# Nanobody variants against a VPS28 C-terminal domain-containing protein

The target is a VPS28 C-terminal domain-containing protein from Enterobacterales.

Target sequence: MTGWHLKLWRKSMLWKRERAATELGVSLRTYKSYENAKEVKRAVGLATVTLSLISMMPTLKTEQVSRERLVQLLGEMTESVNTEG

Starting nanobody: QVQLVESGGGLVQAGGSLRLSCAASGFTVSDYNFGWYRQAPGKQRELVAAILAFNYPMYGDSVKGRFTISRGNAKNTVYLQMNSLSVEDTAVYYCARDKTEGLSLYFDPDDLYWGQGTQVTVSS

A model of the two together, with the target as the first chain:
């Protein structure tokens, strides 16, 4: 995951950098350095998937979602951090 | 041909409400992710609400509790219900569609289809 991808993820969560820093458990200065880095730590990438899932849970509890669609969603979310190439 | 046409903007007093519409043609709204962006004078364009897979809504902190995004599949339209408006909500509002079908949770503003925008002006 690049710093640019992290910035895109945060903006797509509709968060300001201060909130993203809080959710990741880092200082605002450290978070800003992540967004400007060529590469971010694997742990940060994994945290973004977890934070996205937490945000979605209320909707997943109330919407009619087939097993197949849910697996497809989870596959797309984890592919961004599960690089094998 | 993909088209997005915003409507429902206008002048409204503070505390008032507006409902924006984004009428879509050339595709089915239920197959894509959408965002509402706004751009106030002298500011960068910012995402304020999104509706993603499984009708999953997301809101910016400044609009949460006041704005509601939804899909109207029968009219092939995405809506933004805006309540408790204040002067800080004054902006041009843009509807944007993700370029790909599916379950992406990312919006890249350089890789979206955009509407032409609708002006919302909130007077005190």
């Amino acid at each position: 995951m690049t710093g640019w991808h992290l910035k895109l993820w945060r903006k797509s969560m509709l968060w300001k950098r201060e909130r993203a820093a809080t959710e990741l458990g880092v200082s605002l200065r450290t978070y800003k350095s992540y967004e400007n880095a060529k590469e971010v730590k694997r742990a940060v990438g994994l945290a973004t998937v977890t934070l996205s899932l937490i945000s979605m849970m209320p909707t997943l509890k109330t919407e009619q979602v087939s097993r197949e669609r849910l697996v497809q969603l989870l596959g797309e979310m984890t592919e961004s951090v599960n690089t094998e190439g | 041909q993909v088209q997005l046409v915003e409507s429902g903007g206008g002048l409204v007093q503070a505390g008032g409400s507006l409902r924006l519409s984004c009428a879509a043609s050339g595709f089915t709204v239920s197959d894509y992710n959408f965002g509402w962006y706004r751009q106030a004078p002298g500011k960068q364009r910012e995402l304020v609400a999104a509706i993603l897979a499984f009708n999953y809504p997301m809101y910016g902190d400044s609009v949460k509790g006041r704005f509601t995004i939804s899909r109207g599949n029968a009219k092939n339209t995405v809506y933004l219900q805006m309540n408790s408006l204040s002067v800080e909500d004054t902006a041009v509002y843009y509807c944007a569609r993700d370029k790909t079908e599916g379950l992406s949770l990312y919006f890249d503003p350089d890789d979206l289809y955009w509407g032409q925008g609708t002006q919302v002006t909130v007077s005190s």

All structures and binding effects described here are computed, and none is measured experimentally.

## CDR2 and CDR3 against the target helices

The first candidate changes leucine 52 to phenylalanine in the binder's CDR2 (numbering is sequential along each chain). Leu52 has no stable target contact. With this mutation, predicted binding stays about level. Phe52 only grazes target Ser12, and the starting design remains the template, the best design so far.

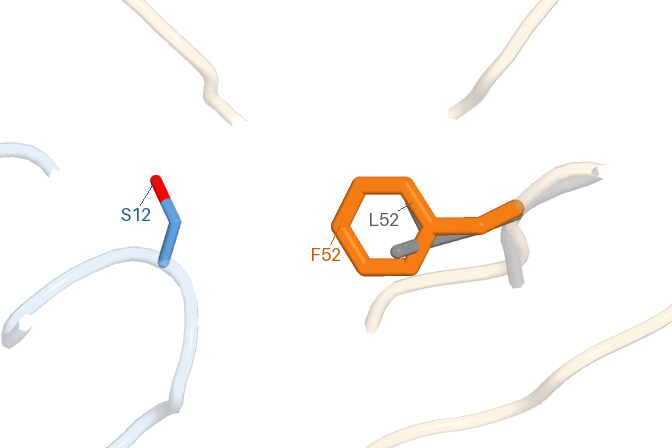
Leucine 52 to phenylalanine near target Ser12, with the old side chain gray, the new one orange and the target blue. Only one of the repeated predictions is pictured each time, with dashes for its possible hydrogen bonds; the text goes by what most predictions agree on, which may be fewer bonds.

The next candidate combines alanine 50 to serine with phenylalanine 54 to leucine, both in CDR2. Ala50 brushes target Leu14, while Phe54 lies against target Leu60, Glu63, Val65, Arg69 and Leu73. Our screen predicts essentially unchanged binding, and the template stands. Ser50 still brushes Leu14 and Leu54 keeps only Val65, suggesting that the ring's broad coverage is dispensable here.

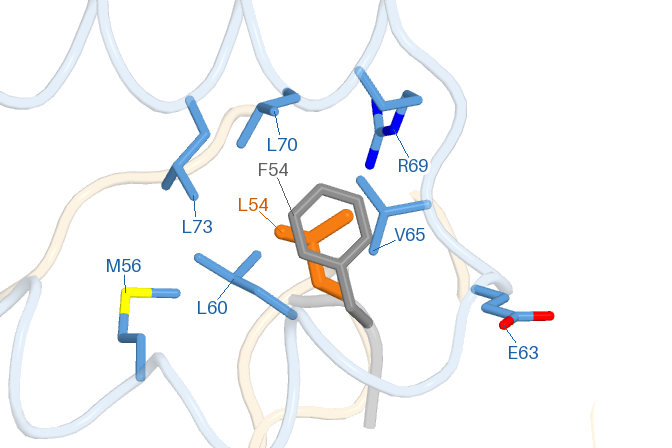
Phenylalanine 54 to leucine among target Leu60, Glu63, Val65, Arg69 and Leu73.

Tyrosine 56 to phenylalanine in CDR2 comes with leucine 103 to aspartate in CDR3. Tyr56 hydrogen-bonds to target Ser55 and contacts Met56 and Thr59; Leu103 rests on target Gln72 and Leu73. Introducing both is expected to lower binding. No reliable bound arrangement emerges. The lost hydroxyl or a charge beside target Leu73 could be responsible.

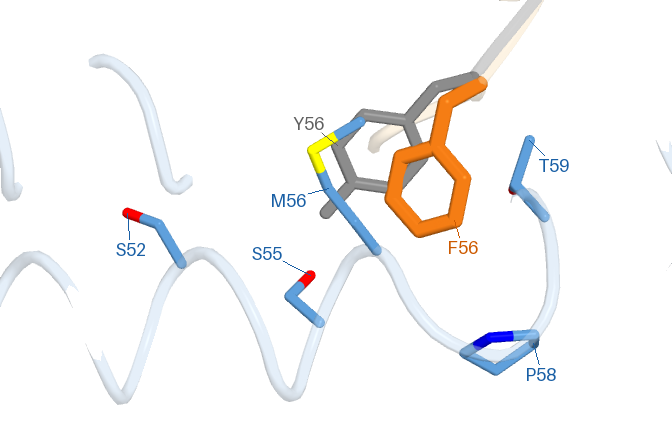
Tyrosine 56 to phenylalanine, overlaid on the template's pose, with target Ser55, Met56 and Thr59.

Another candidate pairs alanine 53 to valine in CDR2 with tyrosine 106 to isoleucine in CDR3. Ala53 skims target Met56, and Tyr106 sits against target Leu8 and Trp9. In predicted binding, the pair improves on the template and is carried forward. Val53 lightly touches target Met56, Arg69 and Leu73, while Ile106 retains the tyrosine's partners. Branched aliphatic groups may fit these largely nonpolar surfaces better, although neither mutation can be credited alone.

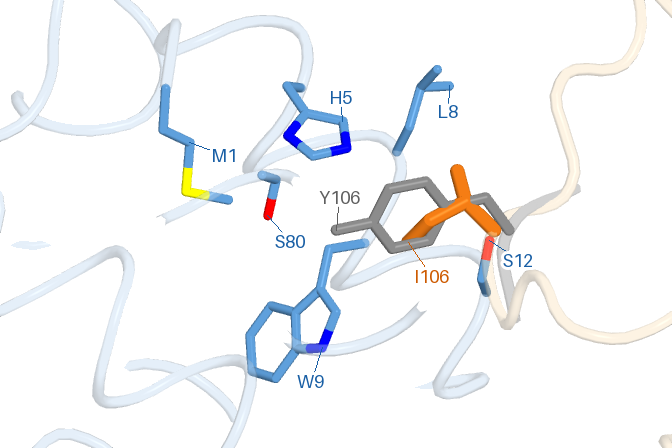
Tyrosine 106 to isoleucine beside target His5, Leu8, Trp9 and Ser12.

## CDR2 around target Ser12, Ser55 and Thr59

Tyrosine 56 to methionine replaces the binder side chain that hydrogen-bonds to target Ser55. When this mutation is made, modelled binding holds roughly steady, and the template keeps tyrosine. The methionine lies against target Ser55, Met56 and Thr59 without hydrogen bonding, so nonpolar contact appears able to compensate.

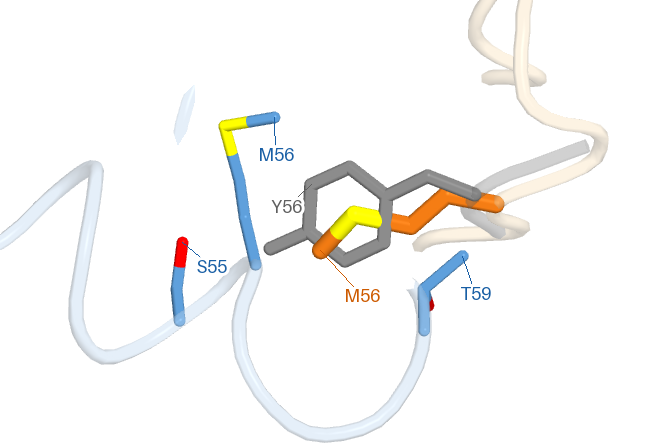
Tyrosine 56 to methionine beside target Ser55, Met56 and Thr59.

Tyrosine 56 to arginine alters the same contact, together with phenylalanine 107 to tryptophan in CDR3, where the backbone hydrogen-bonds to target Ser12. In our screen, the pair is predicted to weaken binding. Arg56 retains only target Thr59. Trp107 keeps the backbone bond and adds packing against Ser12, binder Phe54 reaches Thr59, and the backbones of binder Leu103 and Ser104 bond to target Glu76. Losing contact with target Ser55 and Met56 may outweigh these additions, though the tryptophan could also contribute.

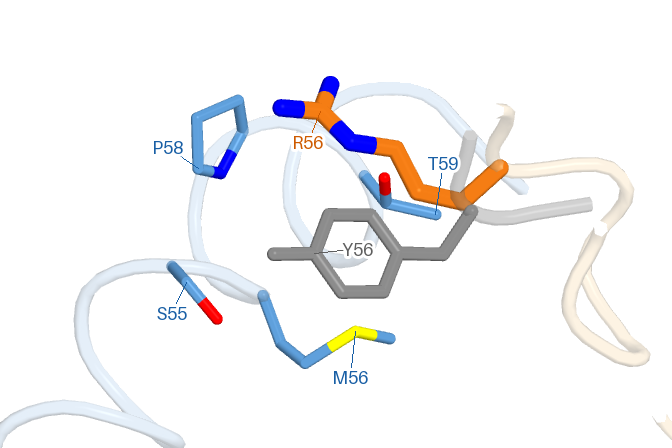
Tyrosine 56 to arginine beside target Ser55, Met56, Pro58 and Thr59.

Asparagine 55 to arginine lengthens a CDR2 residue in marginal contact with target Thr59 and Glu63. Introducing it is expected to lower binding sharply. The candidate cannot be placed with confidence, so contacts offer no explanation.

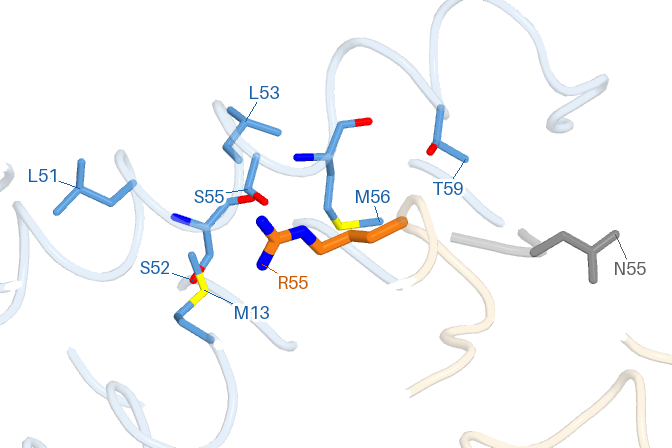
Asparagine 55 to arginine, overlaid on the template's pose, with target Met13, Ser52, Ser55, Met56 and Thr59.

Leucine 52 to phenylalanine is next made in the template carrying Val53 and Ile106, where Leu52 still lacks a steady partner. For predicted binding, this is a step forward, and Phe52 joins the template. Its faint contact with target Ser12 does not explain the gain. Since the mutation is neutral in the starting design, the ring may help shape CDR2 in a way that depends on Val53, Ile106 or both.

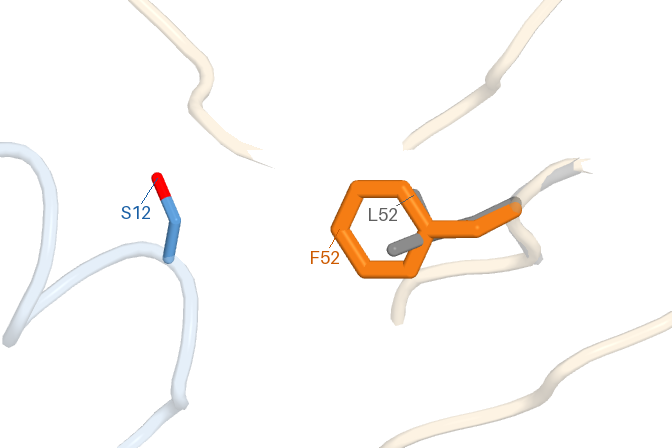
Leucine 52 to phenylalanine beside target Ser12.

Asparagine 55 to arginine is then applied to this template, in which Asn55 just reaches target Thr59 and Glu63. With the mutation, predicted binding rises greatly, and the candidate becomes the template. Arg55 hydrogen-bonds to the target's Ser12 backbone and Ser55, and lies along target Ser55 and Met56. Binder Tyr56 now meets target Pro58 and forms a backbone hydrogen bond with Thr59, and binder Glu101 forms another with target Arg69. Binder Phe54 gives up target Met56, Leu60 and Glu63.

Arginine's length and multiple hydrogen-bond donors probably let it bridge two helical segments. Only Phe52 distinguishes this candidate from the earlier one with Arg55, so the predicted benefit depends on that ring.

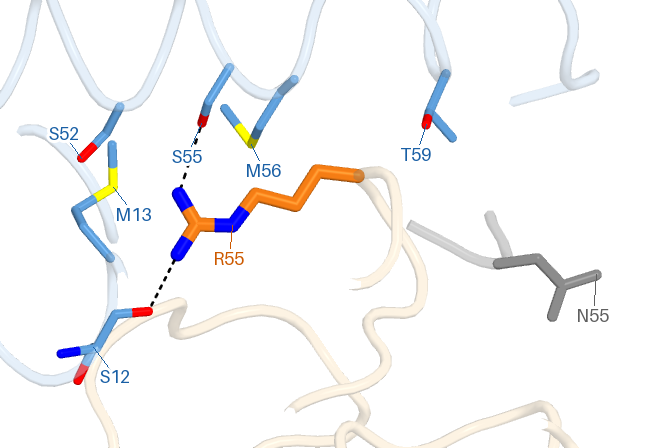
Asparagine 55 to arginine, with the old binder overlaid on the new pose, among target Ser12, Ser55 and Met56.

## Both loops around target Ser52 and Met56

Leucine 105 to aspartate changes a CDR3 residue resting on target Ser52 and Met56. Our screen predicts much weaker binding. No dependable pose results, plausibly because burying a carboxylate against methionine strips away its water without supplying a countercharge.

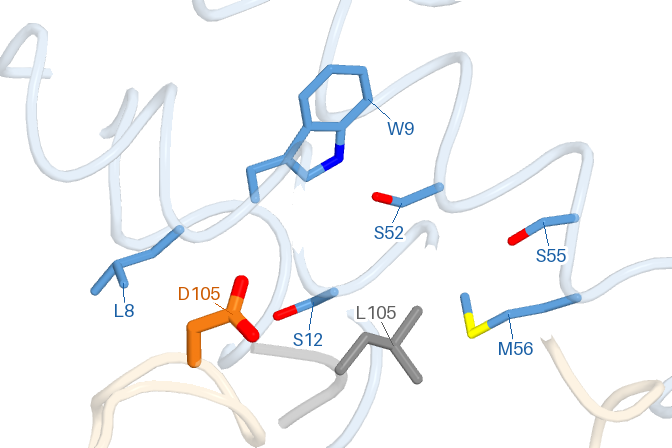
Leucine 105 to aspartate, overlaid on the template's pose, with target Trp9, Ser52 and Met56.

Arginine 55 to tyrosine is combined with isoleucine 106 to phenylalanine. Arg55 links target Ser12 and Ser55, while Ile106 covers target Leu8 and Trp9. Introducing both is expected to reduce binding severely. Tyr55 bonds to target Ser52 instead, Phe106 merely grazes target His5, and binder Leu105 loses target Met56. The rigid rings may fit poorly at either site, but their effects cannot be separated.

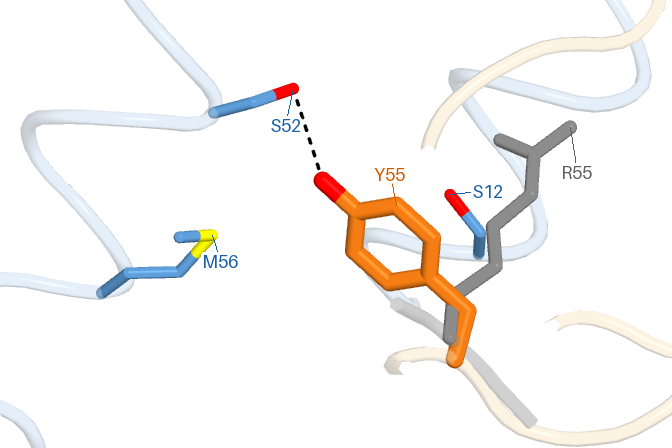
Arginine 55 to tyrosine, with the old binder overlaid on the new pose, near target Ser12, Ser52 and Met56.

Serine 104 to proline accompanies leucine 105 to lysine in CDR3. Ser104 brushes target Glu76, and Leu105 contacts target Ser52 and Met56. In terms of modelled binding, this is a long step backward. The complex is too uncertain to interpret, but lysine may put charge on a surface suited to leucine, and proline may distort the loop.

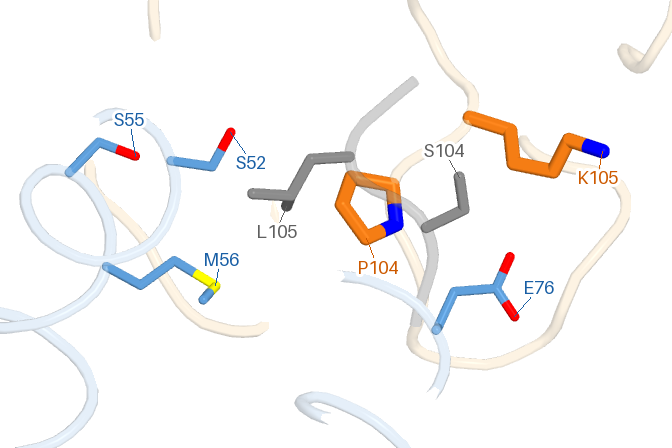
Serine 104 to proline and leucine 105 to lysine, overlaid on the template's pose, with target Ser52, Met56 and Glu76.

Arginine 55 to isoleucine changes only the binder residue spanning target Ser12 and Ser55. When it is made, predicted binding falls steeply. No convincing pose is found. Isoleucine is shorter and its side chain cannot donate hydrogen bonds, so it presumably cannot maintain the bridge.

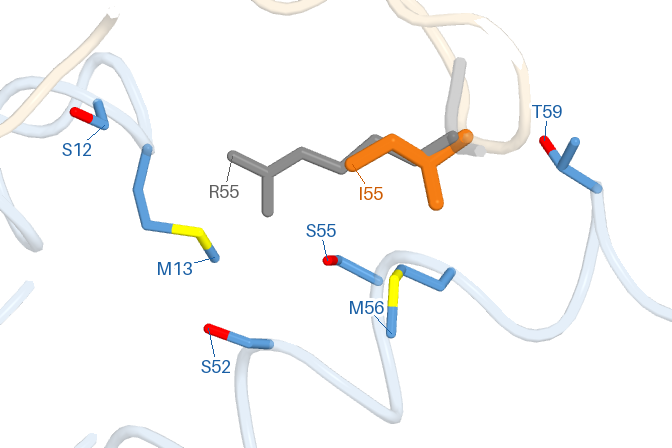
Arginine 55 to isoleucine, overlaid on the template's pose, with target Ser12, Ser55 and Met56.

Phenylalanine 52 to valine alters the binder residue that lightly touches target Ser12. In our screen, it is predicted to weaken binding greatly. The binder has no reliable placement, an effect hard to attribute to so small a contact. As with leucine, an aliphatic group may fail to support the loop shape that Arg55 needs.

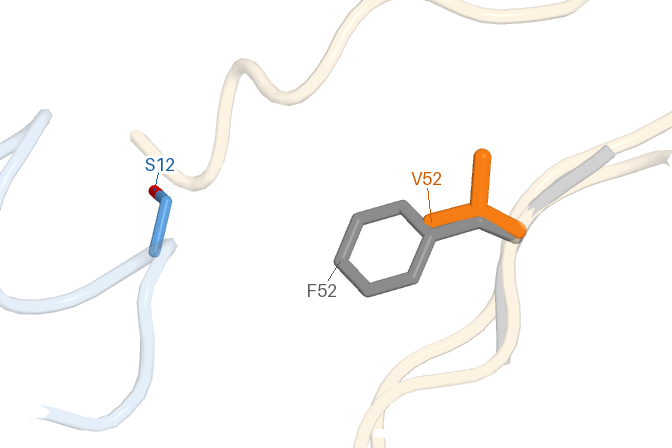
Phenylalanine 52 to valine, overlaid on the template's pose, with target Ser12.

Leucine 105 to asparagine places a neutral amide where the binder meets target Ser52 and Met56. Introducing it is expected to lower binding drastically. As with aspartate and lysine, the pose is uncertain, which suggests that losing nonpolar contact is costly even without added charge.

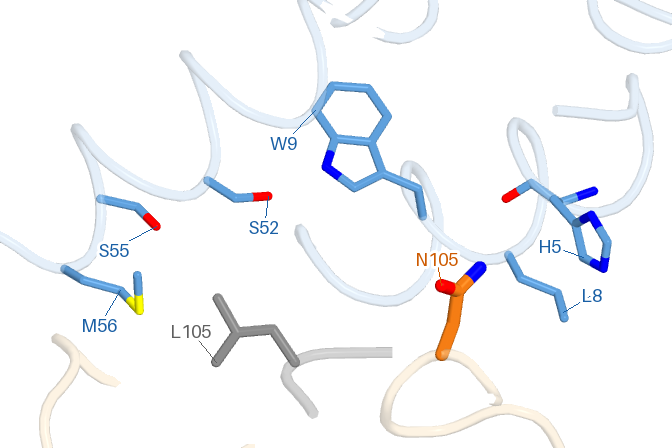
Leucine 105 to asparagine, overlaid on the template's pose, with target Trp9, Ser52 and Met56.

Arginine 55 to asparagine is paired with aspartate 98 to histidine in CDR3. Arg55 bonds to target Ser12 and Ser55, whereas Asp98 has no persistent target contact. In predicted binding, the pair falls far behind the template. Asn55 only skims target Thr59 and Glu63, and His98 finds no steady partner. Binder Tyr56 returns to target Ser55 and Met56, and the backbone bonds to target Thr59 and Arg69 disappear. The earlier comparison of Asn55 and Arg55 alongside Phe52 suggests that losing arginine suffices to explain this, although His98 is untested alone.

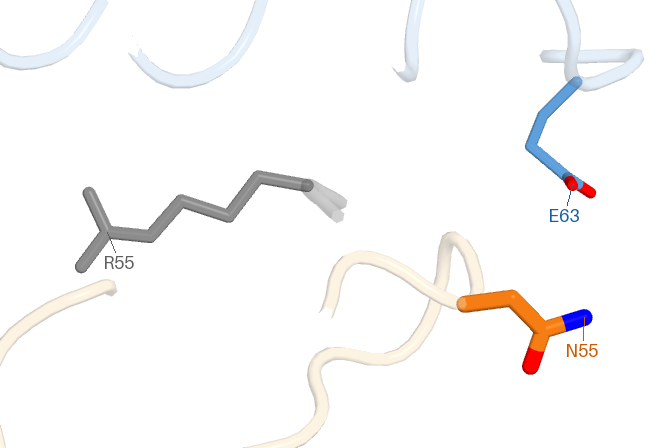
Arginine 55 to asparagine, with the old binder overlaid on the new pose, near target Glu63.

## The interface as a whole

The best design carries Phe52, Val53, Arg55 and Ile106. Its interface is confidently modelled, and it is predicted to bind far better than the starting nanobody.

Final sequence: QVQLVESGGGLVQAGGSLRLSCAASGFTVSDYNFGWYRQAPGKQRELVAAIFVFRYPMYGDSVKGRFTISRGNAKNTVYLQMNSLSVEDTAVYYCARDKTEGLSLIFDPDDLYWGQGTQVTVSS

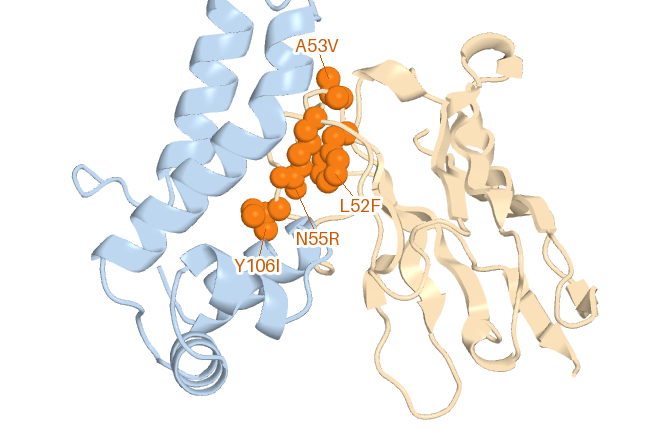
The final complex, with the target pale blue, the binder pale orange and side chains that differ from the start as orange spheres.

The predictions favor arginine at binder position 55 to bridge target Ser12 and Ser55, provided phenylalanine occupies position 52. In CDR3 they favor aliphatic side chains: Leu105 on target Ser52 and Met56 and, on evidence from paired mutations only, Leu103 on target Gln72 and Leu73 and Ile106 on target Leu8 and Trp9, the last together with binder Val53. The binder's framework residues Leu47 and Met58, never varied, add nonpolar contact around target Leu14.

Binder positions 54 and 56 appear more permissive, accepting leucine and methionine respectively in earlier templates. The predictions argue against polar or charged residues at 105, against replacing either Phe52 or Arg55 once both are present and, more tentatively, against charge at 56 or 103.